# Mutating a helical minibinder against a SnoaL-like protein

The target is a SnoaL-like domain protein from Myxococcales. The binding site lies on a face of its beta strands and the adjoining loops, where hydrophobic side chains sit among charged ones.

Target sequence: MSDTRKHDTDLNDLIRRGKALEGFEQYYADDVVMMENDQIFEGKQVNRERELEFFSNVEQVHEFRIGASAVEGDTSFCEQFIDVTFKDGNRMTMDEIAVRTWKDGKVVKERFVYKGL

The starting design is an 81-residue minibinder that meets this site with its first two helices.

Starting sequence: MRYTRAEREALREFKAIERLIKNAEDPEDREKYVRLYLKLFAHSIFNYNDPDFLEELYERARDVAPDYVDDDFVRVFRRLR

Predicted complex (target, then binder):
């Protein structure tokens, strides 16, 4: 199993266990670029704050599931299914693919691909 | 062909899964890769508006999954856009 496949598997397992922020701290590069379809967010600090804000606004988790995954070279793909109600009462369902680019055991780029709103 | 950065990134991602499909030895892995590909395809065609880029995505999907992406599927999917 390639180092990329081993690291991606461990990251997905952390996320499955509700330890997404731990996975983020352990596996994401300081200069990571994260993308929502084609919207770009640069840097680990910016993206840490975005993830903390997301989780802080969740009132109820109806479903959070990691589905199929695949690794080709230093690129990984992972299905994510999210169904949450936020504290303002809005409900969000998301069926997305997380595409990660790995370098030296760290995610240097991650693109979340979903049907645009 | 001058695609945007986002379109080029998407193509890179599709090409990666295409290699997984081509090289898969286990039928269950191949089926998994095709399903991932089709989901990525379905999400992507709703995110882009360049007709040349969309046509390339349709052609690629037809090539890798002809049982799922045929002329009837493409016709219906273009209407949903």
């Amino acid at each position: 199993m390639s180092d990329t496949r081993k690291h991606d598997t461990d990251l997905n397992d952390l996320i499955r266990r509700g330890k997404a922020l731990e996975g983020f701290e352990q596996y994401y590069a300081d200069d990571v670029v994260m993308m929502e379809n084609d919207q770009i967010f640069e840097g680990k600090q910016v993206n840490r704050e975005r993830e903390l804000e997301f989780f802080s606004n969740v009132e109820q988790v109806h479903e959070f599931r990691i589905g199929a995954s695949a690794v080709e070279g230093d690129t990984s793909f992972c299905e994510q299914f999210i169904d949450v109600t936020f504290k303002d009462g809005n409900r969000m369902t998301m069926d997305e693919i997380a595409v990660r680019t790995w370098k030296d055991g760290k995610v240097v780029k991650e693109r979340f691909v979903y049907k645009g709103l | 062909m001058r695609y945007t950065r986002a379109e080029r990134e998407a193509l890179r991602e599709f090409k990666a899964i295409e290699r997984l499909i081509k090289n898969a030895e286990d039928p269950e892995d191949r089926e998994k890769y095709v399903r991932l590909y089709l989901k990525l395809f379905a999400h992507s065609i709703f995110n882009y508006n360049d007709p040349d880029f969309l046509e390339e995505l349709y052609e690629r999907a037809r090539d890798v999954a002809p049982d799922y992406v045929d002329d009837d599927f493409v016709r219906v999917f273009r209407r949903l856009r």

All structures and binding effects here are computed, not measured, and may be mistaken. Each design adds mutations to the incumbent, the best binder so far, and is compared with it. Because mutations arrive in groups, explanations are inferences.

Design 1. With A10R, L20Y and Y33F, predicted affinity is far lower. In the starting design, L20 rests on target V71 and E72, and Y33 on target A70. The variant has no reliable bound structure, so its contacts are unknown. Tyrosine may be too bulky at position 20, and arginine at position 10 would put a positive charge near target R111.

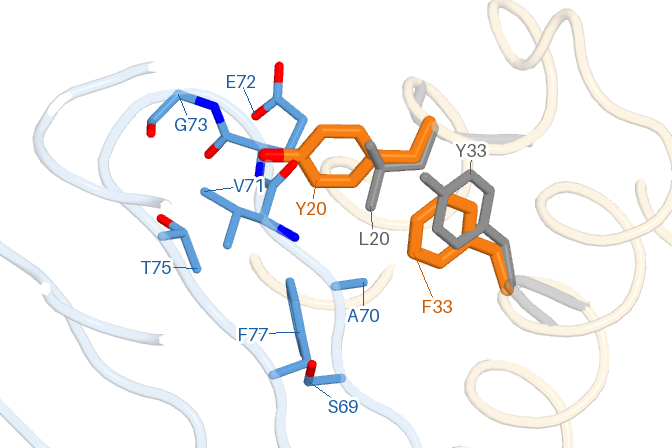
L20Y and Y33F overlaid on the incumbent's pose near target A70, V71 and E72, with old side chains gray, new ones orange and target residues blue. Only one of the repeated predictions is pictured each time, with dashes for its possible hydrogen bonds; some don't hold up in repeat predictions, and the text doesn't count them.

Design 2. Y33H, K39L and L40F together are strongly disfavored by the calculation. Binder K39 forms salt bridges with target E79 and D95, which uncharged leucine cannot keep, and H33 only grazes target A70. F40 extends its packing from target I97 and V113 to F77 and V99, but the extra hydrophobic contact apparently does not cover the losses.

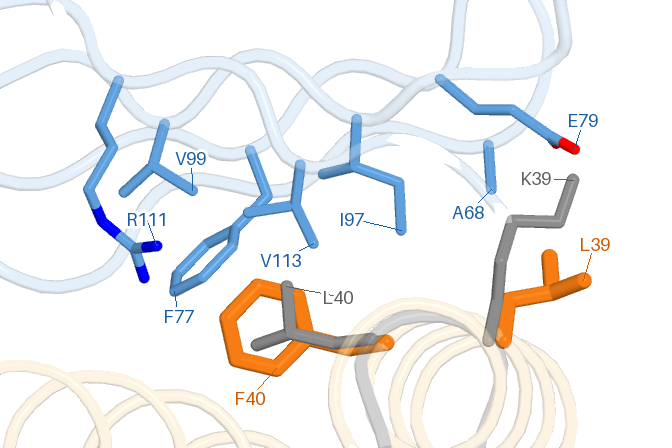
L40F and K39L with target F77, E79, I97, V99 and V113.

Design 3. The mutations are A6Q, Y33R, L40M and F46Y, and computed binding goes down sharply. Binder Q6, M40 and Y46 keep their predecessors' partners. R33, however, lets go of target A70, and neighboring binder K32 loses target A68 and its hydrogen bond to the S69 backbone. The tyrosine ring may help seat this end of helix 2.

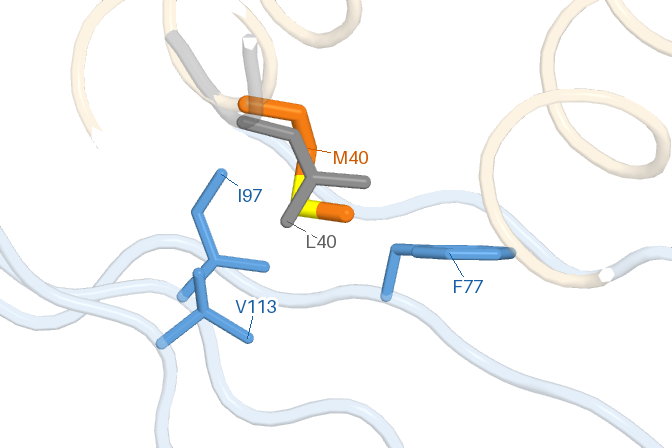
L40M with target F77, I97 and V113.

Design 4. Carrying R5E, R19E, Y33R and L36Y, this design badly underperforms in silico, and the model cannot place it with confidence. Binder R19 pairs with target E72, so glutamate there would turn attraction into repulsion. Tyrosine may also crowd the spot where binder L36 meets target A68 and E79.

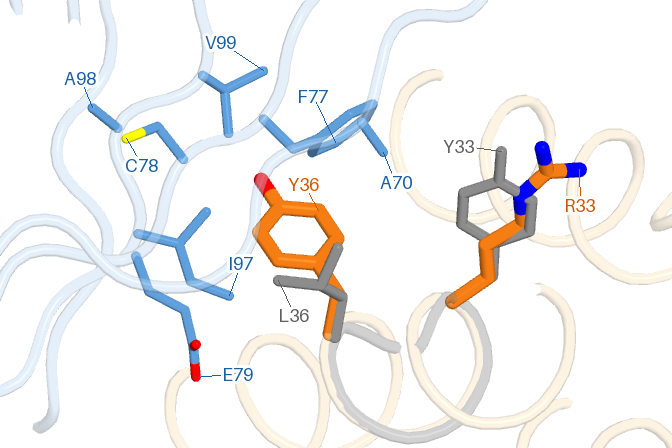
L36Y and Y33R overlaid on the incumbent's pose near target A70, F77, E79 and I97.

Design 5. R5E, A6F, R19Q and Y33M make the design less likely to bind, by the model. Binder F6 reaches target M35 and I40 as well as D38, which alanine already touches. Against that gain, neutral Q19 gives up the salt bridge to target E72, while M33 and E5 find no steady partner.

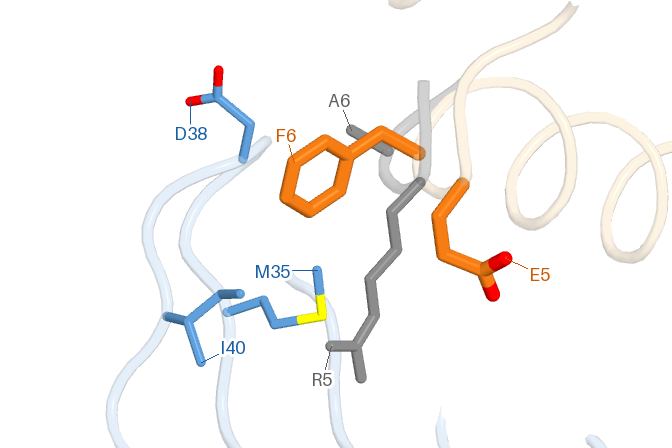
A6F and R5E with target M35, D38 and I40.

Design 6. For E9W, A16Y, L36Y and K39G, predicted affinity is much lower, and no dependable pose emerges. The changes remove the salt bridges from binder E9 to target K109 and from binder K39 to target E79 and D95. Small A16 sits against target E72 and F77, where a tyrosine may not fit.

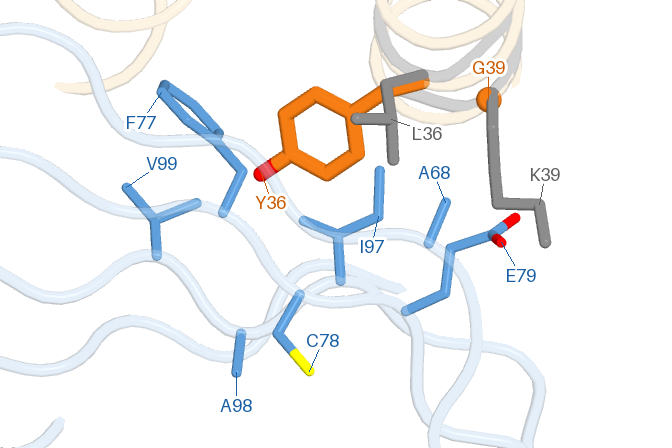
L36Y and K39G overlaid on the incumbent's pose near target A68, F77, E79 and I97.

Design 7. With A6M, E9I and F73A, computed binding goes up. Binder M6 keeps target D38 and adds target M35, and I9 trades the salt bridge with target K109 for packing on that same methionine. Two nonpolar side chains around its greasy thioether plausibly explain the gain, although F73A, away from the interface in helix 4, could contribute. This design becomes the incumbent, and all three mutations carry forward.

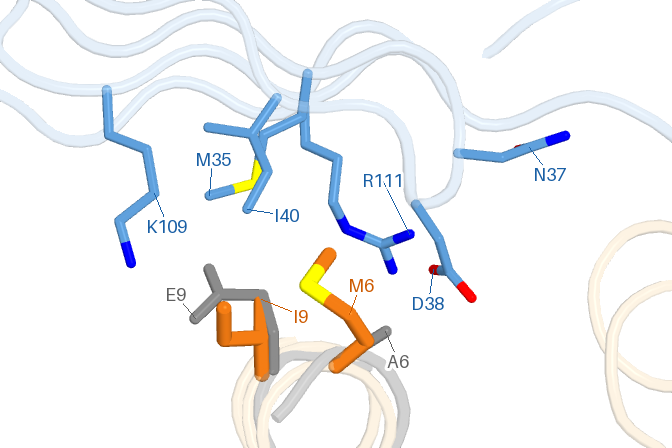
A6M and E9I with target M35, D38 and K109.

Design 8. R5K, H43I and E55Q leave predicted affinity about unchanged. Binder I43 packs on target V113 and Y114 as histidine does, but cannot hydrogen-bond to the target's D95 backbone, suggesting that this bond is dispensable. K5 and Q55 make no lasting target contact. Design 7 remains the incumbent.

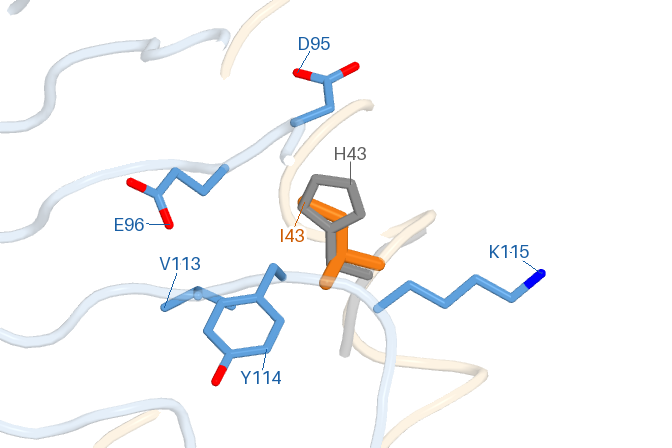
H43I with target D95, V113 and Y114.

Design 9. Combining I9M, K32G, R35A and L40I gives a design that underperforms in silico. Binder G32 loses lysine's hold on target A68 and S69, and A35 loses the salt bridge that arginine makes with target E79 in the incumbent. Binder I40 exchanges target V113 for F77, and M9 adds target K109. Trimming two long basic side chains from helix 2 is a likely cost.

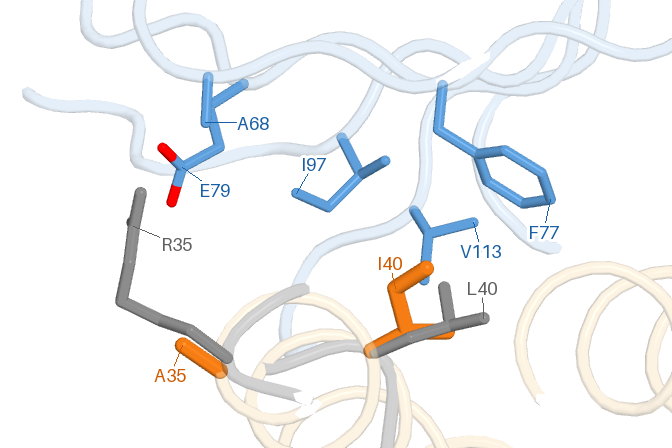
L40I and R35A with target F77, E79, I97 and V113.

Design 10. I9V, R12H, E13Q and L40P are heavily disfavored by the calculation, which yields no trustworthy complex. Proline lacks the backbone NH that a helix needs and could distort helix 2 just where L40 meets target I97 and V113. E13Q also removes the charge that pairs with target R111.

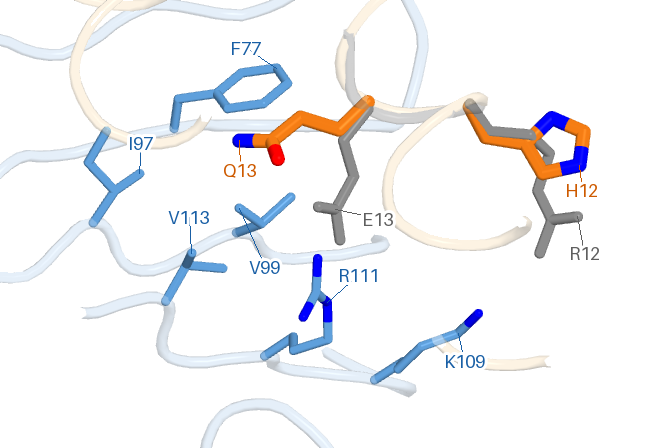
E13Q and R12H overlaid on the incumbent's pose near target F77, V99, K109 and R111.

Design 11. Under L20V, K39R and L40H, computed binding goes down. Binder R39 preserves the salt bridges to target E79 and D95, while the shorter V20 shifts from target V71 to A70, and binder K32 loses its hydrogen bond to target S69. H40 still touches target I97 and V113, but a polar ring is probably a poorer partner for them than leucine.

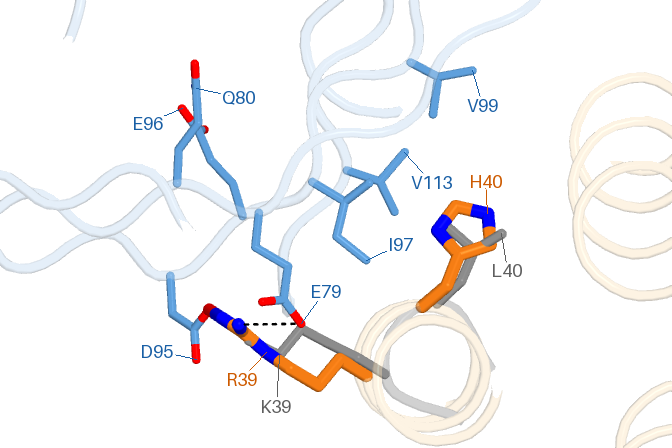
K39R and L40H with target E79, D95, I97 and V113.

Design 12. A10K, E13K, K32R and N47F produce a design that is far less likely to bind, by the model, and its placement is uncertain. Lysines at binder positions 10 and 13 would bring positive charge toward target R111, which glutamate previously balanced. Phenylalanine also lacks the amide with which binder N47 can hydrogen-bond to target N37 and the backbone of Y114 and G116.

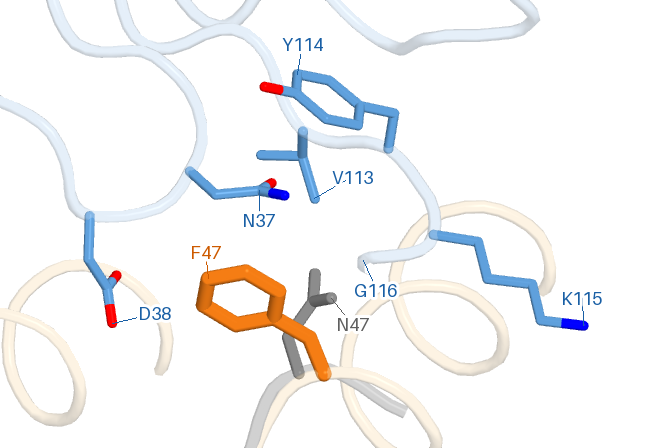
N47F overlaid on the incumbent's pose near target N37, Y114 and G116.

Design 13. The set I9Y, L36E and K39R has far lower predicted affinity and no credible pose. Binder L36 lies against target E79, so glutamate would set two acids side by side. Tyrosine may also be too large to replace binder I9 beside target M35. K39R is a less obvious suspect, since it keeps its salt bridges in design 11.

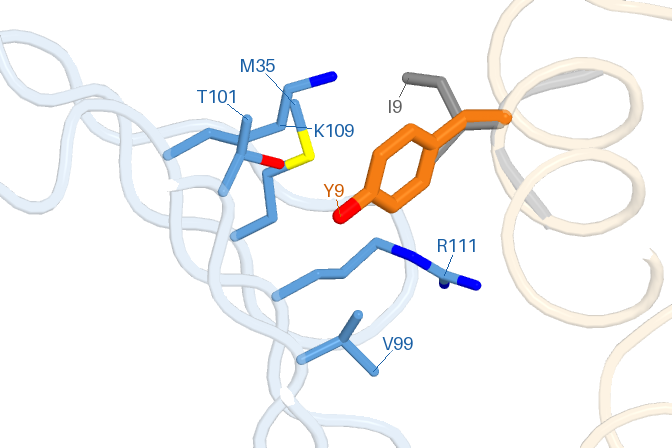
I9Y overlaid on the incumbent's pose near target M35, K109 and R111.

Design 14. With I17W, L36R and N47T, the design underperforms in silico by a wide margin, leaving no firm pose to inspect. Tryptophan may overfill the space between binder position 17 and target F77, and threonine may be too short for N47's hydrogen bonds. Arginine at binder position 36 could in principle pair with target E79, but any such benefit fails to rescue this combination.

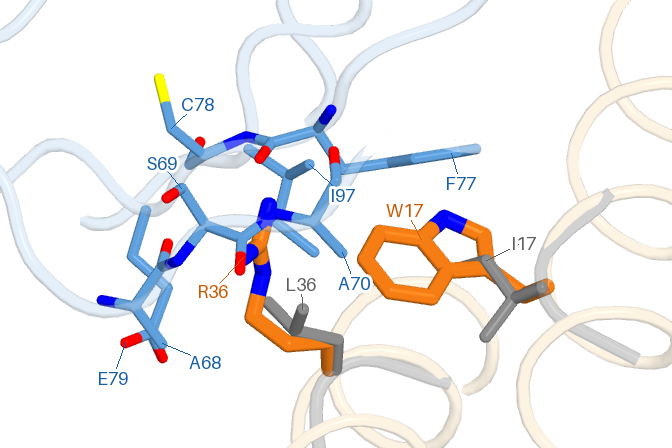
L36R and I17W overlaid on the incumbent's pose near target A68, F77 and E79.

Design 15. R12K, A16Q, L20N and N47Y send computed binding steeply down, and the binding mode is unresolved. Binder Q16 and N20 would put polar amides where nonpolar side chains cover target F77 and V71. Y47 would put a large ring in place of the small amide that bonds to the target's Y114 and G116 backbone.

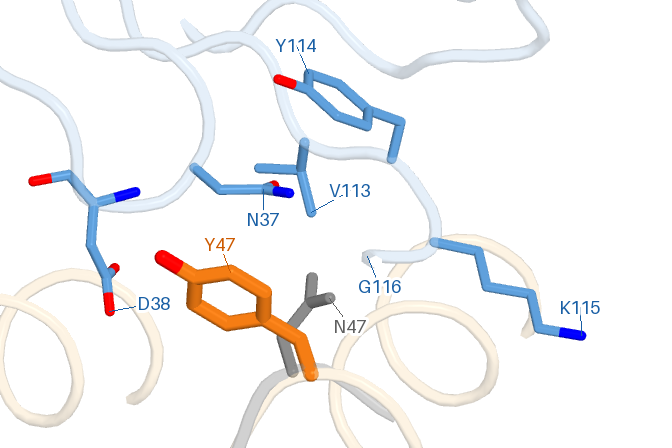
N47Y overlaid on the incumbent's pose near target N37, Y114 and G116.

Design 16. R12Q, E13Q, L40Y and Y48W are disfavored by the calculation. Binder Q12 removes a positive charge near target K109, which ought to help, and W48 only brushes the target. Q13 still packs on target F77 and V99, but its salt bridge to target R111 becomes a neutral hydrogen bond. Binder Y40 adds another hydrogen bond to R111, apparently without making up the difference.

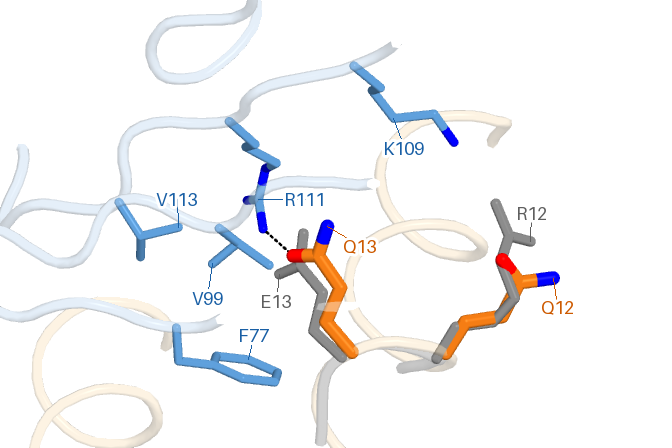
E13Q and R12Q with target F77, V99, K109 and R111.

Design 17. With R35M, K39R, L40Y and F46R, predicted affinity is lower. Methionine at binder position 35 drops the salt bridge to target E79, and R39 keeps its charge pairs but slips off target I97. Binder Y40 again bonds to target R111. R46 lies against target K115, where like charges may repel.

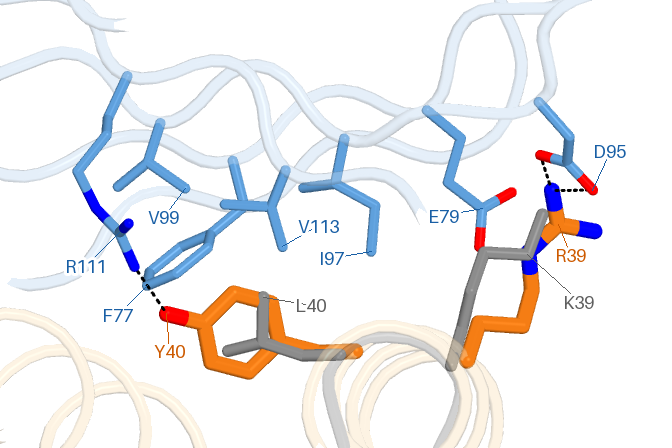
K39R and L40Y with target E79, D95, I97 and R111.

Design 18. I17L, H43I, F46D and V76R yield a design that outperforms the incumbent in silico. Binder L17 keeps target F77, and I43 packs on target V113, Y114 and now K115, while binder N47 loses its bond to target N37. D46 brings a negative charge beside target K115, which may help, though no salt bridge is seen. R76 has no steady target contact, and the contacts do not settle which mutation is responsible. All four are kept.

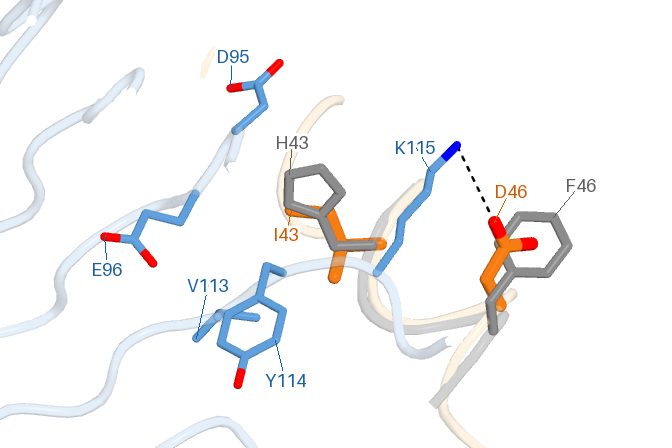
H43I and F46D with target V113, Y114 and K115.

Design 18 is the best overall, with higher predicted affinity than the start and a confidently modelled interface. It carries A6M, E9I, I17L, H43I, F46D, F73A and V76R.

Final sequence: MRYTRMERIALREFKALERLIKNAEDPEDREKYVRLYLKLFAISIDNYNDPDFLEELYERARDVAPDYVDDDAVRRFRRLR

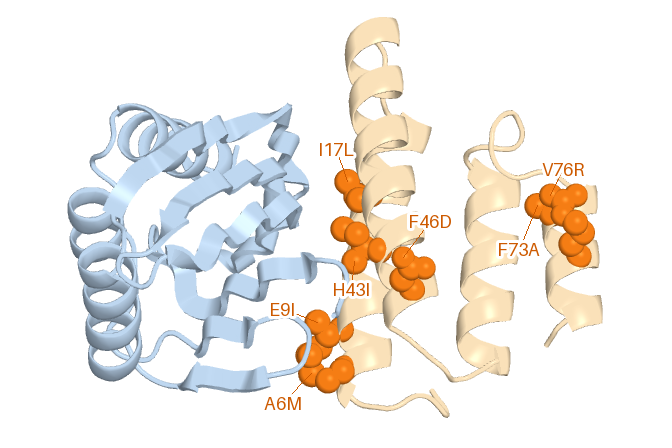
The final complex, with the target pale blue, the binder pale orange and side chains that differ from the start as orange spheres.

The predictions favor a binder that covers the target's hydrophobic strands with modestly sized nonpolar side chains. That means alanine at binder position 16 and leucine or isoleucine at 17 over target F77, with leucines at 20, 36 and 40 over target V71, A68 and the I97/V113 pair. Methionine at 6 and isoleucine at 9 suit the region around target M35 and D38, and isoleucine at 43 suits target V113 and Y114. Tyrosine at 33 is worth keeping against target A70, since every design that replaces it fares worse.

Around this core, the model prefers complementary charges: binder E13 with target R111, binder R19 with target E72, binder K39 with target E79 and D95, and possibly binder D46 near target K115. Binder K32 and N47 anchor the two ends of the helix 2 contact through hydrogen bonds to the target's backbone. The calculations argue against losing those charge pairs or anchors, placing large rings at binder positions 16, 17, 20, 36 or 47, and putting charge at 36 or proline at 40. Each of these lessons comes from grouped mutations, so it describes a predicted trend and not the isolated effect of one residue.